# Side-chain swaps in a minibinder against KstR2

The target is the bacterial HTH-type transcriptional repressor KstR2.

Target sequence: MNQYQKTTEKKKQAIIQAALQLFKEKGFKETSIKSIAEVAEVSPVSIYNYFGGKDNLVALCVNDLFEEVTQQAEDILNSNLDFKTKLNQAFSLCQEKMSRQISDYFQDKMVKEPTFSTLLAKAITAKKRDIYRAYIELGKEEGAIAEDLSTELILNVMDALNSMGNQLDNSDNLETEVEQIHQIFLYGIFGKN

Starting minibinder: SKKELYAGLKALAKYITGKFSSILPPRERKVVSKLWDKFMDVLENGSINEVLRAFVNFLQRVQRIYELYIKADDDDDEEELEEFLEEEEEE

All structures and effects on binding described here were computed, and none has been checked by experiment.

## 1. Asn49Lys

The first mutant used the starting design as its template, the best design so far. Asn49, in binder helix 3, hydrogen-bonded to the backbone of the target's Asp148 and Ser150 and rested against Leu153. With lysine in its place, computed binding fell sharply, and the swap was dropped.

The mutant could not be placed reliably on the target. A short amide can both donate and accept hydrogen bonds along a loop backbone, whereas lysine only donates and probably reached too far.

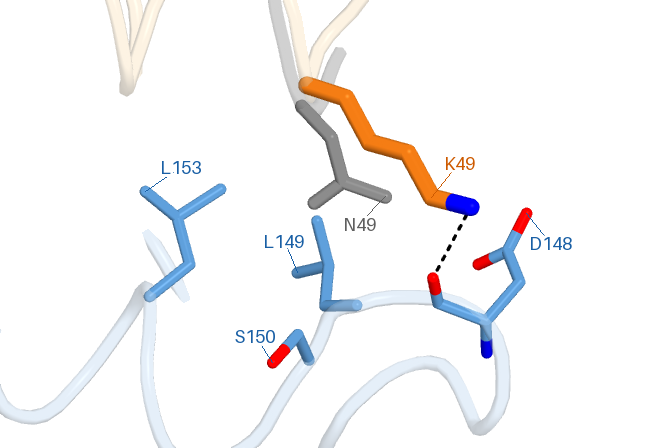
Asn49Lys beside target Asp148, Leu149, Ser150 and Leu153, with the old side chain gray, the new one orange and the target's residues blue. Each close-up shows one of several predicted models, with close polar atoms joined by dashes; the description keeps to bonds found in a majority of the models.

## 2. Leu5Phe and Asn49Met

Leu5, in binder helix 1, lay against the target's Phe185 and Gly188, while Asn49 held the Asp148–Ser150 loop. The double mutant scored far below the template and was discarded.

No dependable binding mode emerged. Methionine cannot reproduce the amide's hydrogen bonds, and phenylalanine may have crowded its neighbors, but the two effects could not be separated.

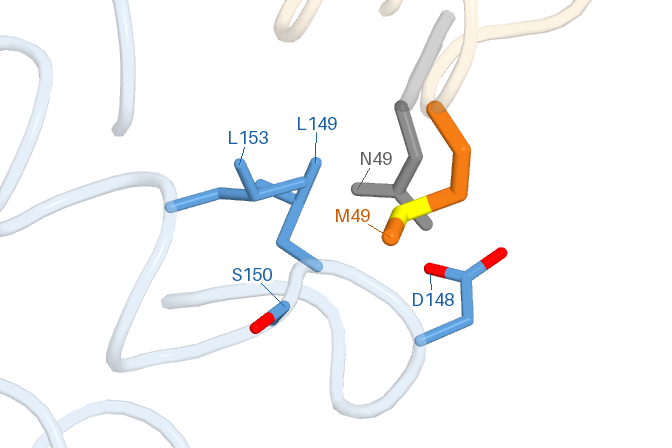
Asn49Met with target Asp148, Leu149, Ser150 and Leu153.

## 3. Ile16Phe

Ile16, in binder helix 1, only grazed the target's Leu161 and Met164. Swapping it for phenylalanine was predicted to stabilize the complex, and this mutant became the template.

The ring packed against both residues and also reached the target's Leu168 and Ile181. The binder's Lys19 lost its salt bridge to target Glu177 and settled against Leu168. The larger side chain likely filled a hydrophobic space that isoleucine had left partly empty.

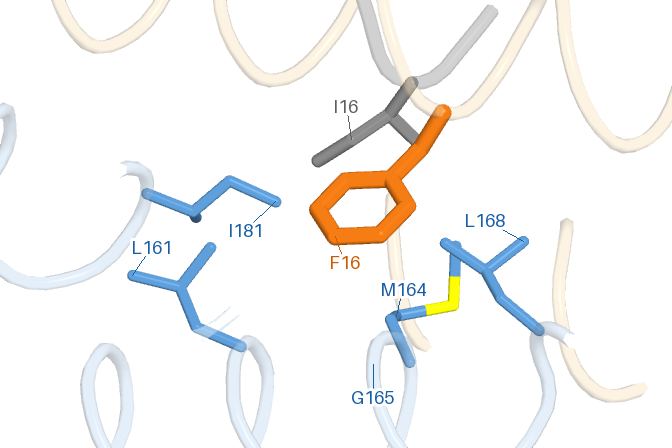
Ile16Phe among target Leu161, Met164, Gly165, Leu168 and Ile181.

## 4. Leu59Met

In binder helix 3, Leu59 sat against the target's Ala160 and Met164. The methionine mutant ranked worse, so leucine stayed.

Met59 kept Met164 but lost Ala160, and the binder's Asn49 no longer packed against target Ser150. Both amino acids are hydrophobic and similar in size, which suggests that leucine's compact, branched shape suited this spot better than a flexible chain.

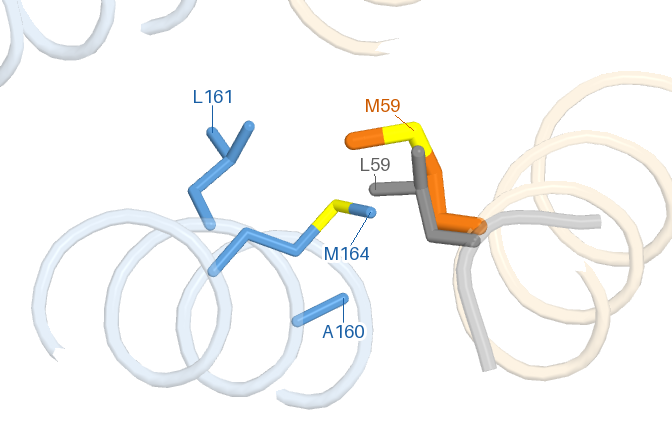
Leu59Met with target Ala160, Leu161 and Met164.

## 5. Tyr15Met

Tyr15, in binder helix 1, hydrogen-bonded to the target's Glu177 and leaned on Ile181. The predicted effect of methionine was negative, and the template was unchanged.

Met15 still touched Ile181 but had no hydroxyl for Glu177. The binder's Phe20 also lost contact with target Met164 and Gln167, and its Gln63 with Met164. Tyrosine probably served this site by offering a nonpolar ring and a polar tip together.

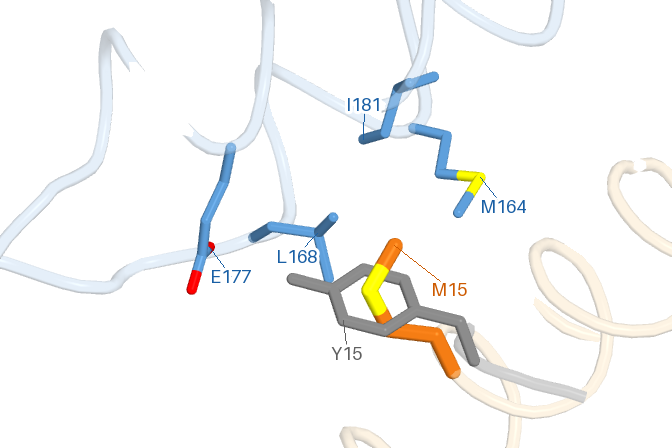
Tyr15Met with target Met164, Leu168, Glu177 and Ile181.

## 6. Lys19Ser and Ile48Phe

The binder's Lys19 rested on target Leu168, and Ile48, in helix 3, on target Leu149. Together these swaps were predicted to destabilize the complex severely, and neither was kept.

The modeling left the binder's position uncertain. Serine lacks the long aliphatic stem that lysine laid against Leu168, and phenylalanine may have been too bulky beside Leu149. Either swap, or both, could have been responsible.

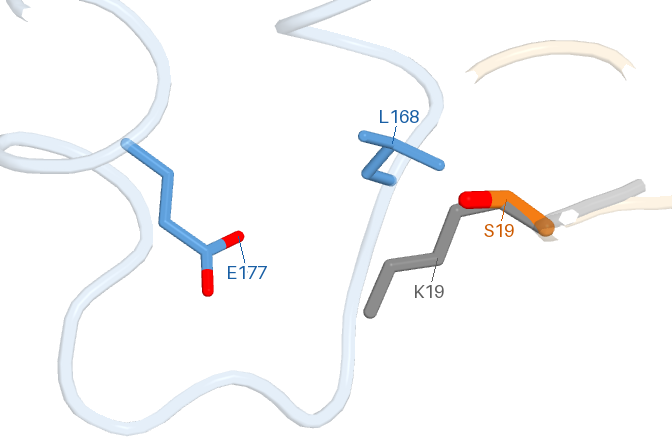
Lys19Ser near target Leu168 and Glu177, with the mutant superimposed on the template's pose.

## 7. Gln63Met and Glu67Gln

Both positions lay in binder helix 3. Gln63 hydrogen-bonded to the target's Ser163 and packed against Met164 and Gln167, while Glu67 hydrogen-bonded to Gln167. Computed binding went down, and the pair was set aside.

Met63 retained the packing without the Ser163 bond, and Gln67 still bonded to Gln167. A large nonpolar group beside polar target residues may have been unfavorable, as may the loss of charge at 67, but the contacts did not settle the cause.

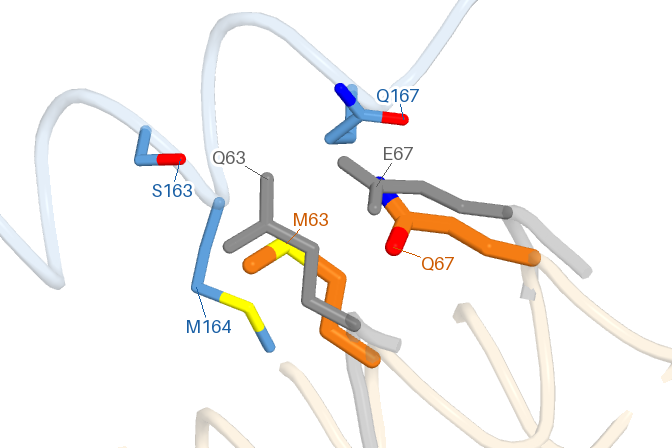
Gln63Met and Glu67Gln facing target Ser163, Met164 and Gln167.

## 8. Lys19Glu and Leu52Ala

Lys19 touched the target's Leu168, and Leu52, in binder helix 3, covered target Leu153 and Val157. This mutant ranked much worse than the template and went no further.

No trustworthy arrangement of the two proteins was found. Alanine would leave much of that hydrophobic surface uncovered, and Glu19 would put a negative charge near the target's Glu177. Both explanations were plausible, and neither was tested alone.

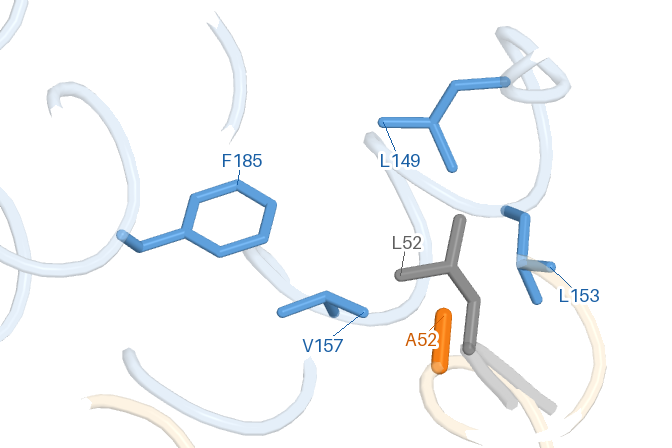
Leu52Ala with target Leu149, Leu153, Val157 and Phe185.

## 9. Ser1Trp and Leu9Arg

Ser1, at the binder's N-terminus, brushed the target's Gly188, Phe190 and Gly191. Leu9, in helix 1, packed against target Phe185. The predicted effect was strongly negative, so both original residues remained.

The complex had no well-defined geometry. Arginine would bring a charge into a hydrophobic contact, which is usually costly, although the large tryptophan at the terminus might also have interfered.

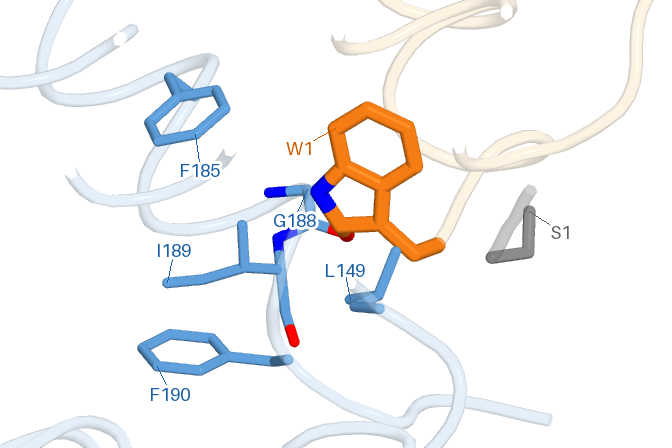
Ser1Trp near target Leu149, Phe185, Gly188, Ile189 and Phe190.

## 10. Arg53Ala and Glu67Asp

Both swaps shortened side chains in binder helix 3, where Arg53 lay against target Leu153 and Glu67 hydrogen-bonded to target Gln167. The mutant scored above the template and replaced it, carrying both swaps forward along with Phe16.

Ala53 still touched Leu153, Asp67 still bonded to Gln167, and the binder's Gln63 gained a hydrogen bond to the backbone of target Ser163. Shorter side chains may have provided the same contacts with less flexibility to lose on binding, though each swap's share was unknown.

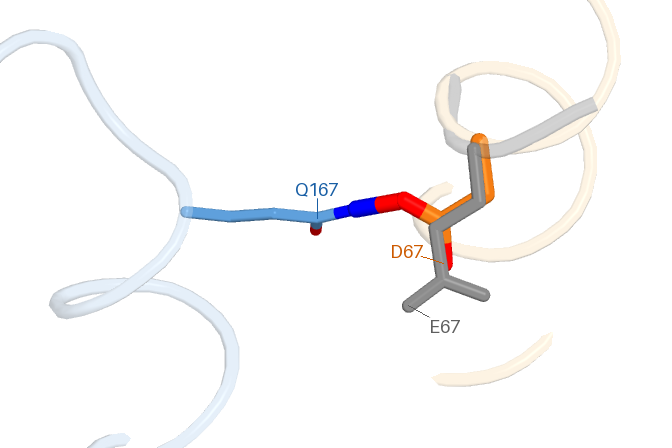
Glu67Asp beside target Gln167.

## 11. Phe20Tyr

Phe20, in binder helix 1, packed against the target's Met164 and Leu168. Adding a hydroxyl to its ring sent computed binding steeply down, and phenylalanine was retained.

Tyr20 stayed on Met164 and hydrogen-bonded to that residue's backbone and to Gln167, but it lost Leu168. The binder's Gln63 gave up its packing on target Ser163 and its bond to that backbone, and Asn49 came away from target Leu149. Accommodating the hydroxyl probably shifted the ring and disturbed the wider fit, showing that new hydrogen bonds need not repay lost packing.

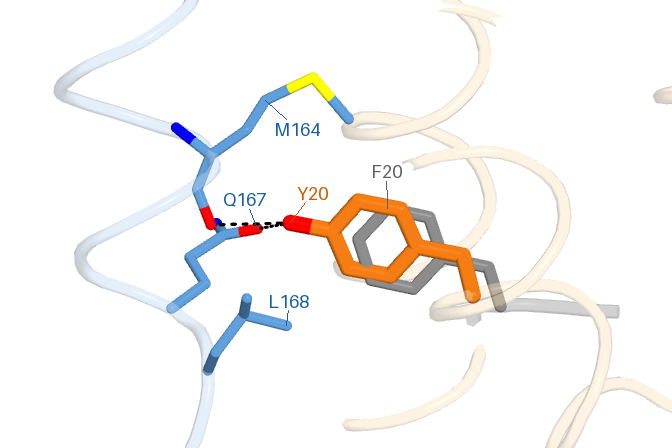
Phe20Tyr with target Met164, Gln167 and Leu168.

## 12. Ile48Trp and Asn49Leu

The binder's Ile48 touched target Leu149. Its neighbor Asn49 bonded to the backbone of target Asp148 and Ser150 and packed against Leu149, Ser150 and Leu153. The mutant scored well below the template, by a wide margin, and was rejected.

Its placement on the target was unreliable. Leucine is close to asparagine in shape but has no polar side-chain atoms, so the result fitted a need for the loop hydrogen bonds. Tryptophan's bulk at 48 could also have contributed.

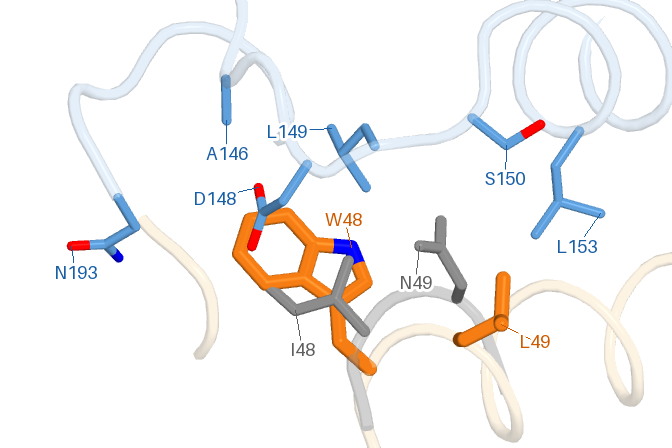
Ile48Trp and Asn49Leu near target Ala146, Asp148, Leu149, Ser150, Leu153 and Asn193.

## 13. Lys3Tyr and Leu12Tyr

In binder helix 1, Lys3 had no persistent contact with the target, whereas Leu12 sat against target Leu161 and Ile181. The two tyrosines were predicted to destabilize the complex and were not adopted.

Tyr3 likewise made no lasting contact. Tyr12 kept leucine's partners and added Met164, but other binder residues lost theirs: Tyr15 left target Ile181, Phe20 left Met164 and Leu59 left Ala160. The ring at 12 may have wedged its neighbors away, although that swap was not isolated.

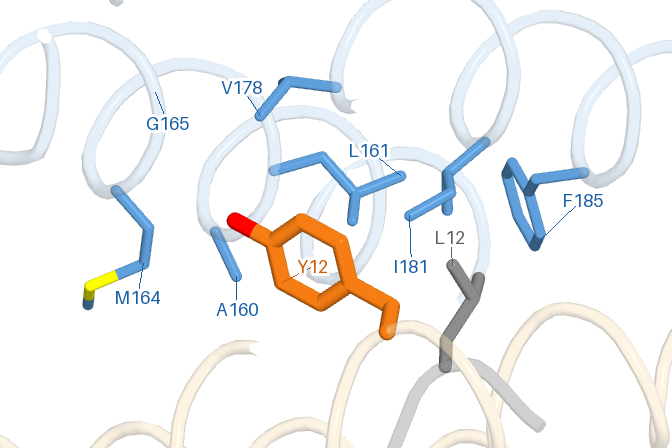
Leu12Tyr among target Ala160, Leu161, Met164, Gly165, Val178, Ile181 and Phe185.

## 14. Ser1Thr and Leu59Tyr

In this template, the binder's Ser1 formed backbone-to-backbone hydrogen bonds with target Gly188 and Phe190 and touched Asn193. Leu59 packed against target Ala160 and Met164. The mutant ranked worse, leaving the template in place.

Thr1 lost those bonds and lay against target Lys192. Tyr59 kept leucine's partners, added packing and a hydrogen bond with Ser163, and bonded to the Met164 backbone. Meanwhile, the binder's Gln63 lost its bonds to Ser163, and Phe20 lost Met164. As with methionine, leucine's shape seemed the better fit at 59, but the altered terminus may also have mattered.

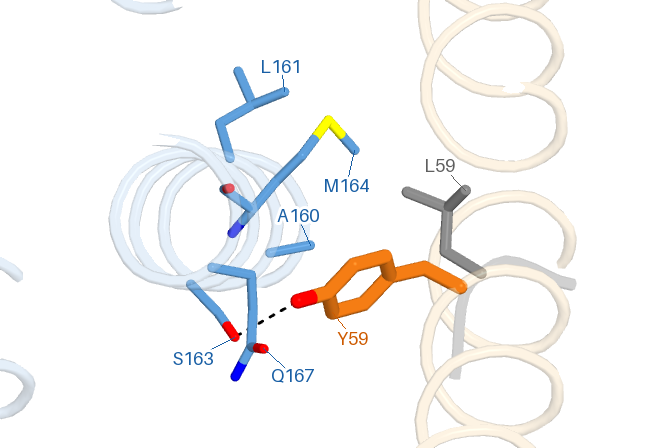
Leu59Tyr with target Ala160, Leu161, Ser163, Met164 and Gln167.

## 15. Lys3Gln and Asn49Arg

The binder's Lys3 had no regular partner on the target, while Asn49 gripped the backbone of the target's Asp148–Ser150 loop and touched Leu153. Computed binding dropped a long way, and both swaps were abandoned.

No convincing complex was obtained. Position 49 was the likelier cause, since lysine alone there had also produced a large predicted loss. Arginine donates hydrogen bonds readily, but it was probably too long to take asparagine's place.

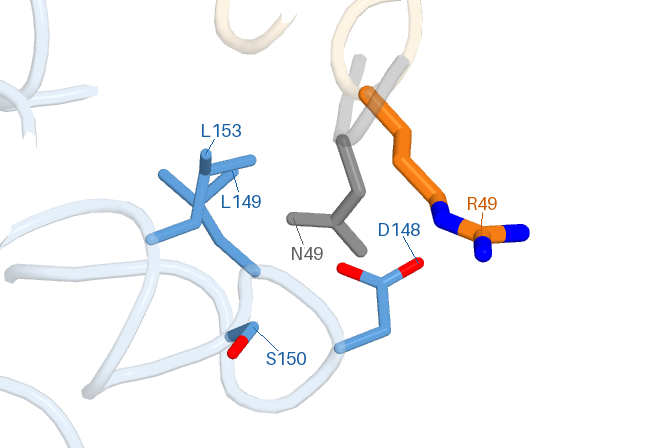
Asn49Arg with target Asp148, Leu149, Ser150 and Leu153.

## 16. Glu4Arg and Gln63Gly

Glu4, in binder helix 1, made only glancing contact with target Tyr187 and Gly188. The binder's Gln63 hydrogen-bonded to target Ser163 and Gln167 and packed against both, as well as Met164. The predicted effect was positive, and both swaps entered the template.

Arg4 packed against Tyr187 and hydrogen-bonded to the backbone of target Tyr187 and Phe190, as suits a long donor facing carbonyl groups. Gly63 kept only a bond from its own backbone to Gln167, and the binder's Leu59 gained target Leu161. Arginine may have added an anchor, and glycine may have let helix 3 settle closer, but neither could be credited alone. Gln63's bonds to Ser163 were evidently dispensable in this combination.

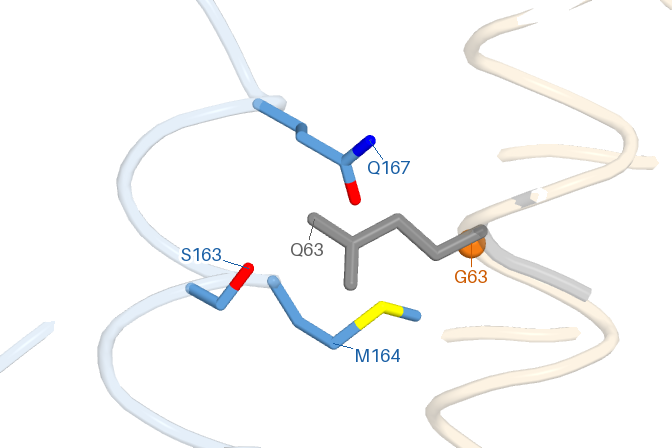
Gln63Gly facing target Ser163, Met164 and Gln167.

## 17. Ile70Lys

Ile70, in binder helix 3, had no consistent contact with the target. With lysine there, computed binding was essentially unchanged, and the template was kept.

Lys70 found no stable partner either, suggesting that this position lay outside the working interface.

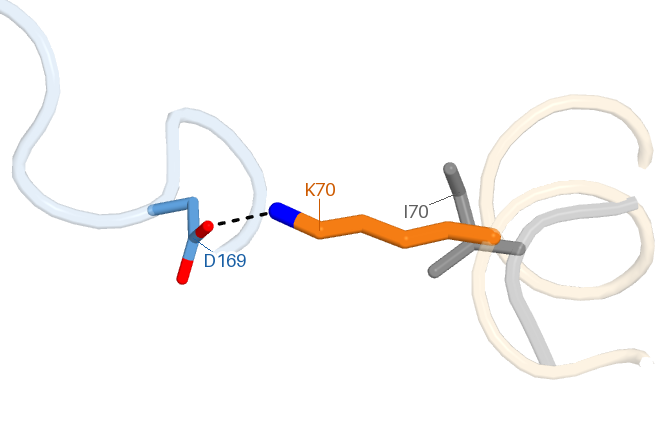
Ile70Lys with target Asp169.

## The resulting design

The best design was mutant 16, which combined Glu4Arg, Ile16Phe, Arg53Ala, Gln63Gly and Glu67Asp. It ranked far better than the starting design, and its interface was predicted with confidence.

Final minibinder: SKKRLYAGLKALAKYFTGKFSSILPPRERKVVSKLWDKFMDVLENGSINEVLAAFVNFLQRVGRIYDLYIKADDDDDEEELEEFLEEEEEE

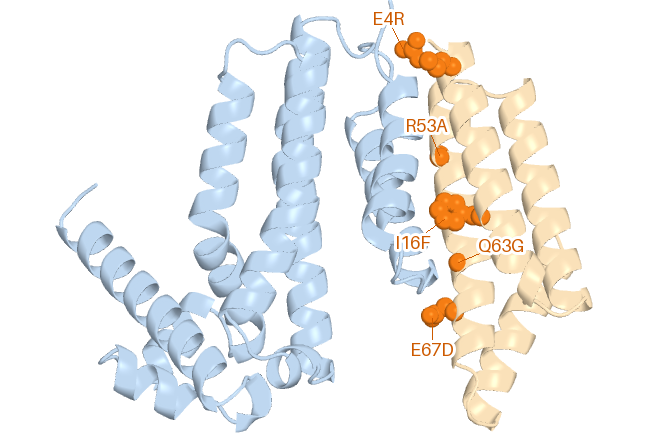
The whole final complex, with the target pale blue, the binder pale orange and the side chains that differ from the start as orange spheres.

## What the predictions favor against KstR2

The predictions favored a hydrophobic face, built from binder helices 1 and 3, over the target's Leu153, Val157, Leu161, Met164, Leu168, Ile181 and Phe185. Phe16 was the only single swap that raised computed binding, apparently by filling spare room. Phenylalanine was preferred to tyrosine at binder position 20, and leucine to methionine at 59. Leu5, Leu9, Leu12, Ile48 and Leu52 also seemed worth keeping, though they were changed only in pairs. Phe55 and Val56 completed the face but were never varied.

Around that face, the models favored precisely placed polar groups. The binder's Asn49 held the target's Asp148–Ser150 loop, and every mutant replacing it suffered a large predicted loss. Tyr15 bonded to target Glu177, with which Lys19 again formed a salt bridge in the final model. Ser1 and Arg4 engaged the target backbone from Tyr187 to Phe190. Shorter side chains at 53, 63 and 67 appeared in improved mutants, always with a second swap.

The predictions argued against long or nonpolar replacements for Asn49, a hydroxyl on the ring at 20 and, less certainly, charge at 9 or extra bulk at 12, 48 and 59. They favored filling empty hydrophobic space while leaving neighboring contacts intact.